Student: The target is an Imm1 family immunity protein from Pseudonocardiaceae.

Target sequence: MSISGSVPISGHEQGGQSLTLDTVADVDQLVALLSEPTTHTATLETSRAAIDAHVQDGRGYLLYSGDEVFGYSIGDETSPAVESEVGFPAGAGLPIEQFRKALVEFVATEGRLPTSVPWRDAADLPAQP

Starting nanobody: QVQLVESGGGSVQAGGSLRLSCAASGYIGSIVFMGWFRQAPGKEREGVAALRVSIGATYYADSVKGRFTVSLDNAKNTVYLQMNSLKPEDTALYYCAANDGRGFSSDGRLKWNYWGQGTQVTVSA

The predicted pose of the binder on its target:
Amino acid sequence: MSISGSVPISGHEQGGQSLTLDTVADVDQLVALLSEPTTHTATLETSRAAIDAHVQDGRGYLLYSGDEVFGYSIGDETSPAVESEVGFPAGAGLPIEQFRKALVEFVATEGRLPTSVPWRDAADLPAQP
Amino acid sequence: QVQLVESGGGSVQAGGSLRLSCAASGYIGSIVFMGWFRQAPGKEREGVAALRVSIGATYYADSVKGRFTVSLDNAKNTVYLQMNSLKPEDTALYYCAANDGRGFSSDGRLKWNYWGQGTQVTVSA
């Protein structure tokens, strides 16, 4: 089962770049792309799971969607919220190496929730006002 | 704008089944997640189930796991909630909701941008 990725890029003729991710080198390429200031939130998908990945100010942000788990990464408490197309709450920003390890794990396990980082439940649904 | 219309609510005896539908219309290409919520009399609204539209991944509240199934019919732009083994505690007004990928709530959870009007489910002992 292959993992497909899409990386939105400002100014790109096609709106961004598509990747197929199989190896650590593919993840390293993805992280390098995401570290460019013109990139936005990438989405990596398998048939059963997705991970949205964003790099801002030297921190990596993750949102995982899979059966029984919808979660934001828990990172540095001082990391700011990201107001990108997906959006990430304050405190979700990981050190880049930990972000990279999580993506390597996601690819290597073909879409299982990375265990190398902590997660907060994004779908535990509060009462609406 | 996205419009959500629920249907399929009604009355059933404990142990019975119902299937709720939520038809989405408008700018539906922007929807990332669909969800079901419920509010019982005297209680706060709570999440029941959610689904990532692009891949069909699902999430359930502990109280309904194994009994409720959320699913999507892409051709009809309709999300279903199959409710089996219903209990009196499931009595509530059920709402469909959608997240369009923009933002998070103030407590750091998904922001549900669009809501239906609700459909009543009543489960008698």

All structures and binding effects discussed here are computed, not measured.

Numbering each chain sequentially, what do the binder substitutions A50→V and W112→V do?

Tutor: This mutant ranks worse than the start. Binder A50 in CDR2 rests against target F70, and W112 in CDR3 against target L125. Neither valine holds a steady contact, and the pose shifts. Side-chain size may matter at either site.

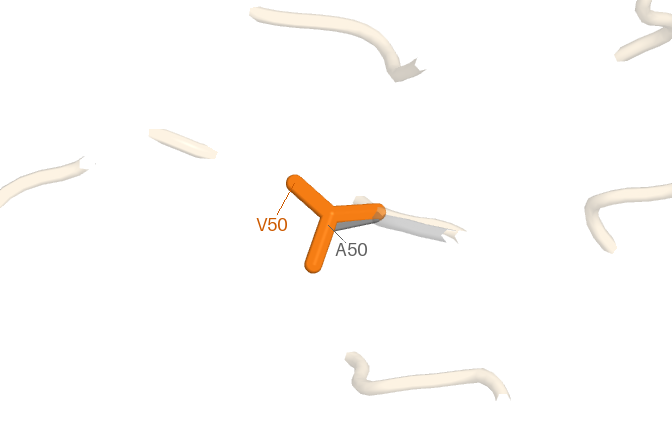
Binder A50→V, with the old binder overlaid on the new pose, the old side chain gray and the new orange; target residues, blue in other close-ups, are too distant to appear. Here and below, any dashes link polar atoms that lie close in one sampled model; the text goes by what most predictions agree on, which may be fewer bonds.

Student: What about I55→V in CDR2?

Tutor: Predicted affinity is higher, so this becomes the incumbent. Valine keeps isoleucine's contacts with target E45, A49 and A50 and adds R48, suggesting that the shorter branch fits more snugly. Binder G103 also gains backbone hydrogen bonds to target E85 and V86, as does binder G108 to target R120.

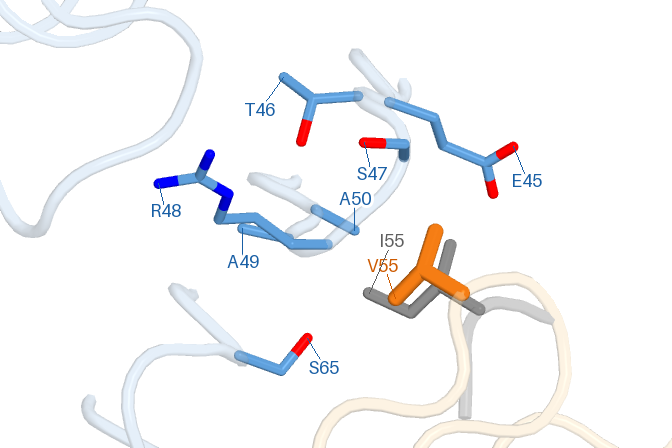
Binder I55→V beside target E45, R48, A49 and A50.

Student: And F33→L with G108→V?

Tutor: The pair scores far below the incumbent. Binder F33 in CDR1 lies against target L63, S65 and F70, while the backbone of G108 in CDR3 bonds to target R120. Leucine may cover less surface, or valine may strain the loop, but the mutant has no reliable pose to settle it.

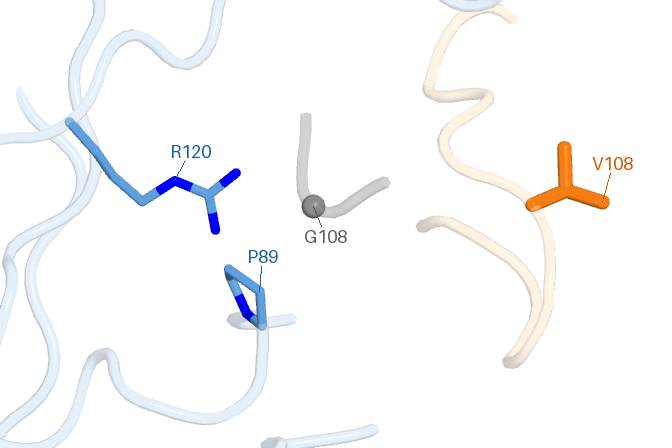
Binder G108→V, overlaid on the earlier pose, near target P89 and R120.

Student: How do R102→S and F104→D fare in CDR3?

Tutor: The mutant is predicted to bind more weakly. Binder R102 has a backbone bond with target E85, which serine only grazes. F104 nestles against target A81, E83, G87, F88 and P89, whereas aspartate finds no lasting partner, and neighboring backbone bonds disappear. A negative charge plausibly suits this partly nonpolar, partly acidic patch poorly.

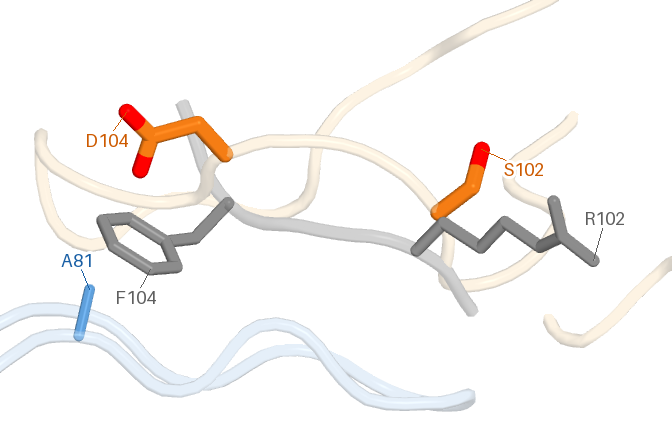
Binder F104→D and R102→S with target A81, the old binder overlaid on the new pose.

Student: What happens with A50→S and R109→Y?

Tutor: It ranks far worse. In the incumbent, binder A50 touches target F70, and R109 in CDR3 lies along target A122 and forms a salt bridge with D124. The mutant cannot be placed with confidence, so lost charge pairing and added polarity beside F70 are only possible causes.

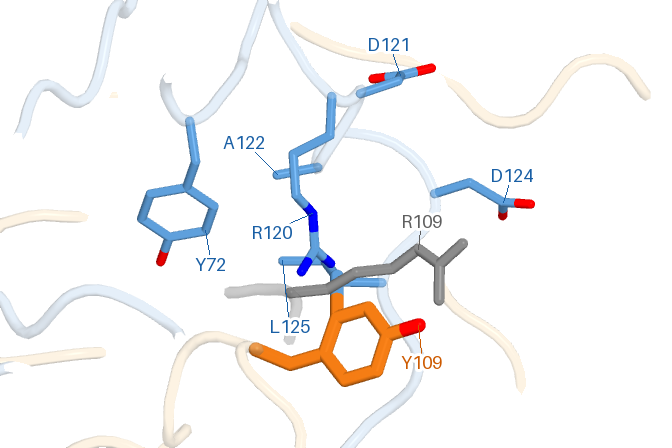
Binder R109→Y near target R120, D121, A122 and D124.

Student: And S54→Y with G101→Y?

Tutor: These are predicted to destabilize the complex greatly. Binder S54 in CDR2 hydrogen-bonds to target E45, while its replacement makes no stable contact. In CDR3, Y101 trades glycine's backbone bond with target V86 for packing against target V86 and D52 and a hydrogen bond to the latter. Binder A50 and G103 lose contacts too, so the bulky rings may disturb the wider fit.

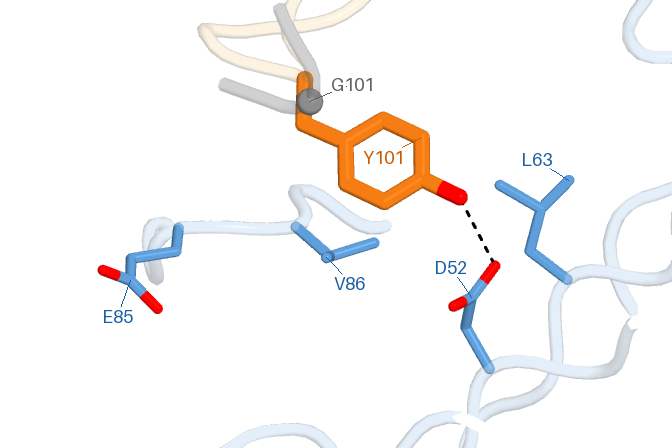
Binder G101→Y among target D52, L63, E85 and V86.

Student: What do V55→W and R102→Y do?

Tutor: Predicted affinity is much lower. Binder V55 fits against target E45 and the R48 to A50 stretch, and R102 bonds to target E85 through its backbone. Tryptophan may be too large, though with paired substitutions and an uncertain pose that is conjecture.

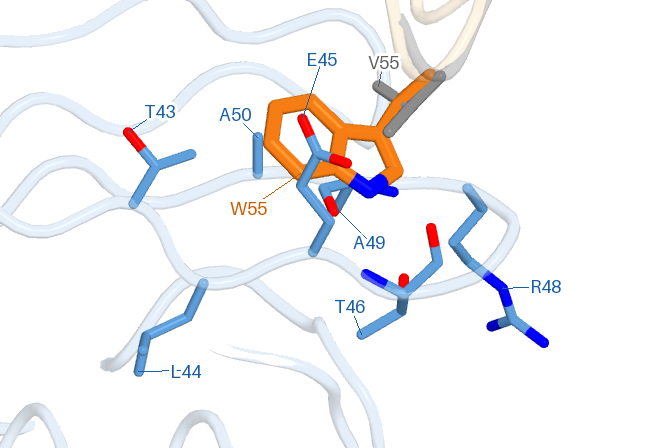
Binder V55→W, overlaid on the earlier pose, near target E45, R48, A49 and A50.

Student: How about V55→I with W112→F?

Tutor: This scores far below the incumbent and yields no dependable pose. Isoleucine restores the less favored starting residue beside target E45, while phenylalanine shrinks the ring that meets target L125. Both may contribute.

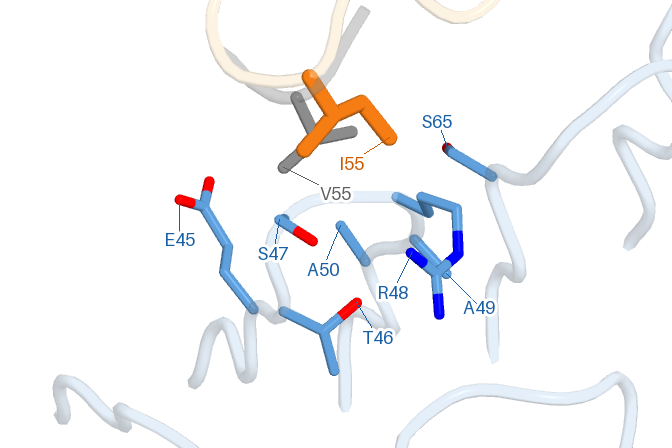
Binder V55→I beside target E45, R48, A49 and A50.

Student: And F104→L alone?

Tutor: It ranks about the same, and the incumbent stays. Leucine keeps target G87, F88 and P89 but gives up A81 and E83. Binder G103 loses its backbone bonds, while binder T58 gains hydrogen bonds to target D67. An aromatic ring appears dispensable here.

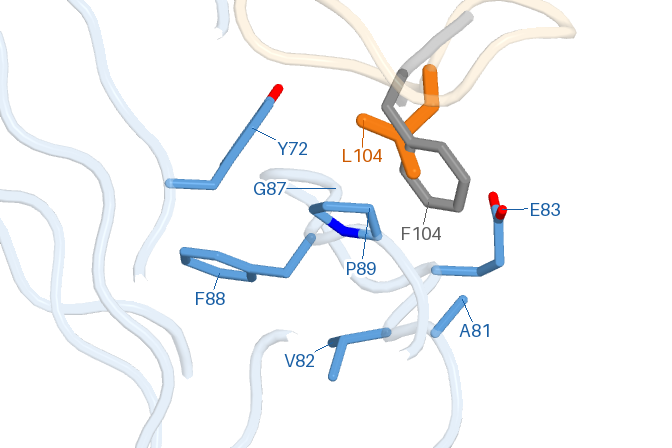
Binder F104→L with target A81, E83, G87, F88 and P89.

Student: What comes of V32→I and S105→R?

Tutor: The mutant is predicted to bind more tightly, and both substitutions carry forward. In CDR1, the longer I32 reaches target V86, where valine has no steady contact. In CDR3, S105 rests on target P126, whereas arginine just brushes target D124, perhaps drawn by its charge. Binder K65 gains a salt bridge with target E68, and binder G101 switches its backbone bond from target V86 to G87. Neither substitution can take sole credit.

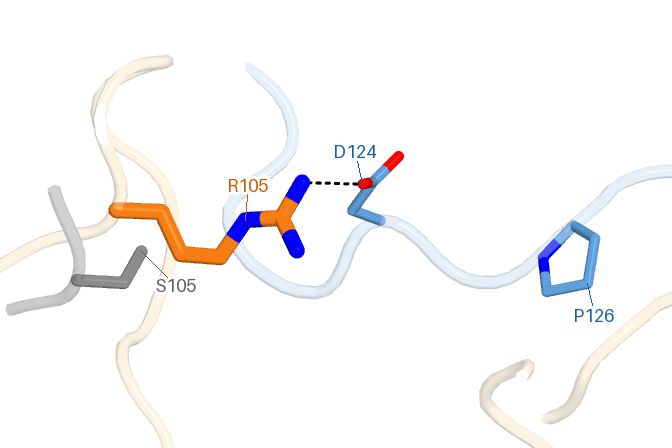
Binder S105→R near target D124 and P126.

Student: What about G56→P in CDR2?

Tutor: Predicted affinity is lower. Glycine only skims target D67, and proline packs against target S47. However, binder V55 loses target R48, and binder T58 and G101 lose backbone bonds to target D67 and G87. Proline's rigid backbone may cost more than its new contact returns.

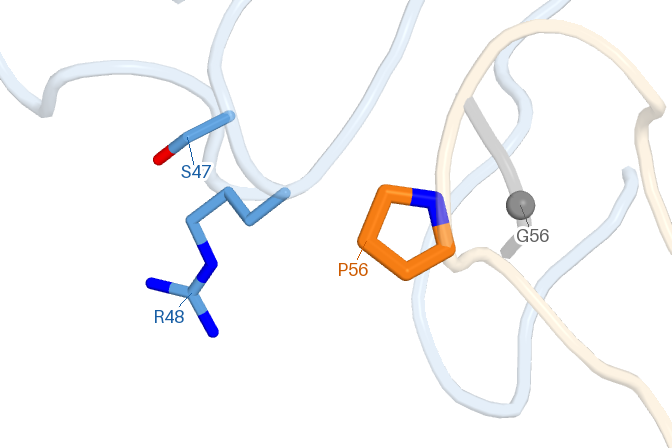
Binder G56→P beside target S47 and R48.

Student: And F104→I with R109→D?

Tutor: That ranks far worse. Isoleucine retains target G87 and F88 but loses Y72 and P89. Aspartate replaces the salt bridge to target D124 with a like charge close by. Since leucine is tolerated at binder position 104, repulsion seems the likelier cause, though it is not isolated.

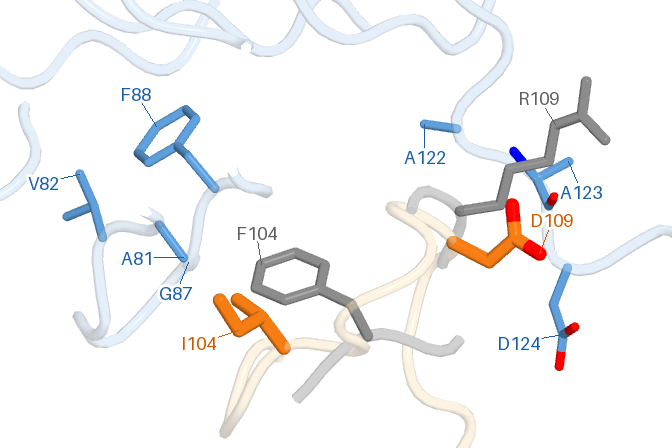
Binder F104→I and R109→D with target G87, F88, A123 and D124.

Student: How do R102→S and R105→Y compare?

Tutor: The mutant is predicted to bind much more weakly. These binder arginines only graze target E83 and D124, respectively, and no trustworthy pose emerges, so the contacts do not explain it. Losing positive charge near an acidic surface is one possibility.

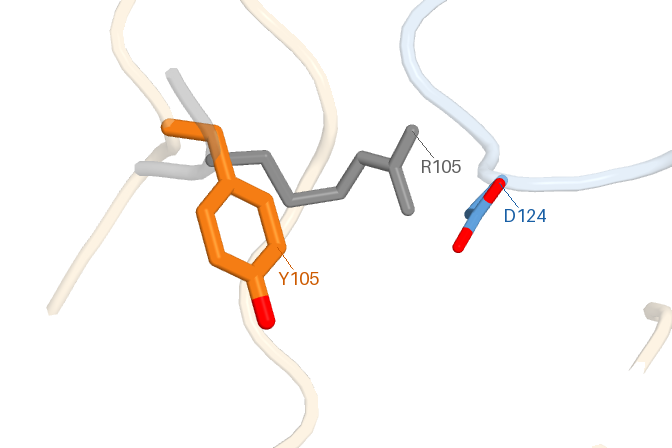
Binder R105→Y near target D124.

Student: What about Y59→N with F104→T?

Tutor: It scores above the incumbent and replaces it. In CDR2, asparagine keeps tyrosine's contacts with target E68 and F70, loses D121 and A123, and adds L125. Threonine keeps target G87, F88 and P89 but loses Y72. Binder G103 gains a backbone bond to target E83, and binder R109 a salt bridge with target D121. The smaller side chains may together let the loops settle better.

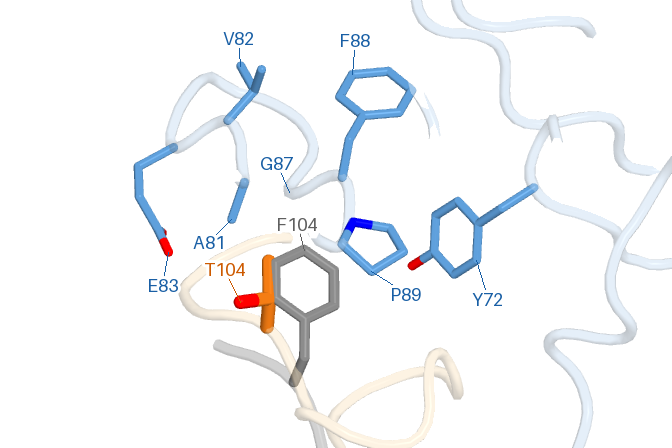
Binder F104→T with target Y72, E83, G87, F88 and P89.

Student: And G101→L?

Tutor: It is predicted to destabilize the complex. Leucine keeps the backbone bond with target G87 and adds packing against target V86, but binder G103 loses its bond to target E83. As with tyrosine here, a side chain may disrupt the neighboring backbone.

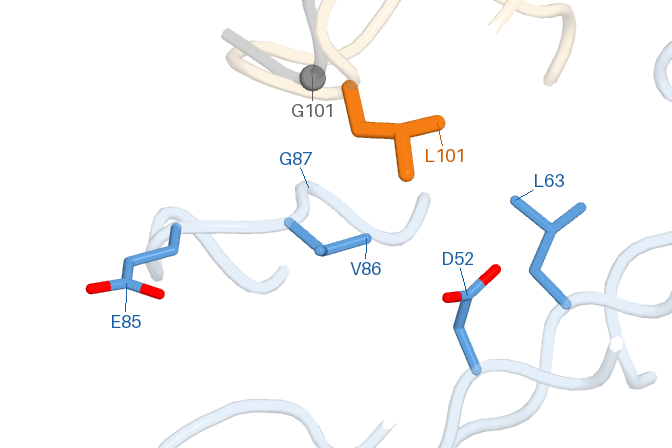
Binder G101→L near target D52, E85, V86 and G87.

Student: Which design ranks best overall?

Tutor: The one carrying V32→I, I55→V, Y59→N, F104→T and S105→R. It ranks far better than the start, with a confidently predicted interface.

Final sequence: QVQLVESGGGSVQAGGSLRLSCAASGYIGSIIFMGWFRQAPGKEREGVAALRVSVGATNYADSVKGRFTVSLDNAKNTVYLQMNSLKPEDTALYYCAANDGRGTRSDGRLKWNYWGQGTQVTVSA

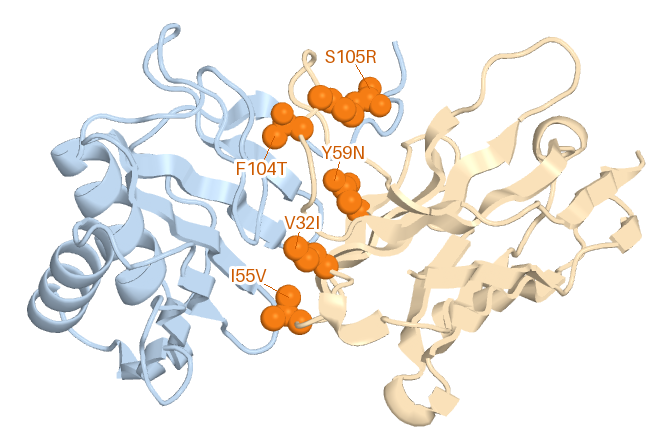
The whole final complex, with the target pale blue, the binder pale orange and side chains that differ from the start as orange spheres.

Student: What does this target want from a binder?

Tutor: Around target F70, the predictions favor packing by binder F33, a small A50 and N59, with binder R52 pairing with target D52 nearby. Beside target E45, they favor a small hydrogen-bonding S54 and a compact V55, while binder T58 bonds to target D67 and E68.

In CDR3, they favor glycines at 101 and 103 for backbone bonding, and an uncharged residue at 104, not necessarily aromatic, against target G87, F88 and P89. Positive charge appears to suit binder positions 105 and 109, whose arginines both pair with target D124 in the final model. The backbones of binder D107 and L110 hold target R120 and A122.

They disfavor proline at binder position 56 and bulk at 101. Less certainly, because the substitutions come in pairs, they disfavor large rings at 54 and 55, acids at 104 and 109, and shrinking W112.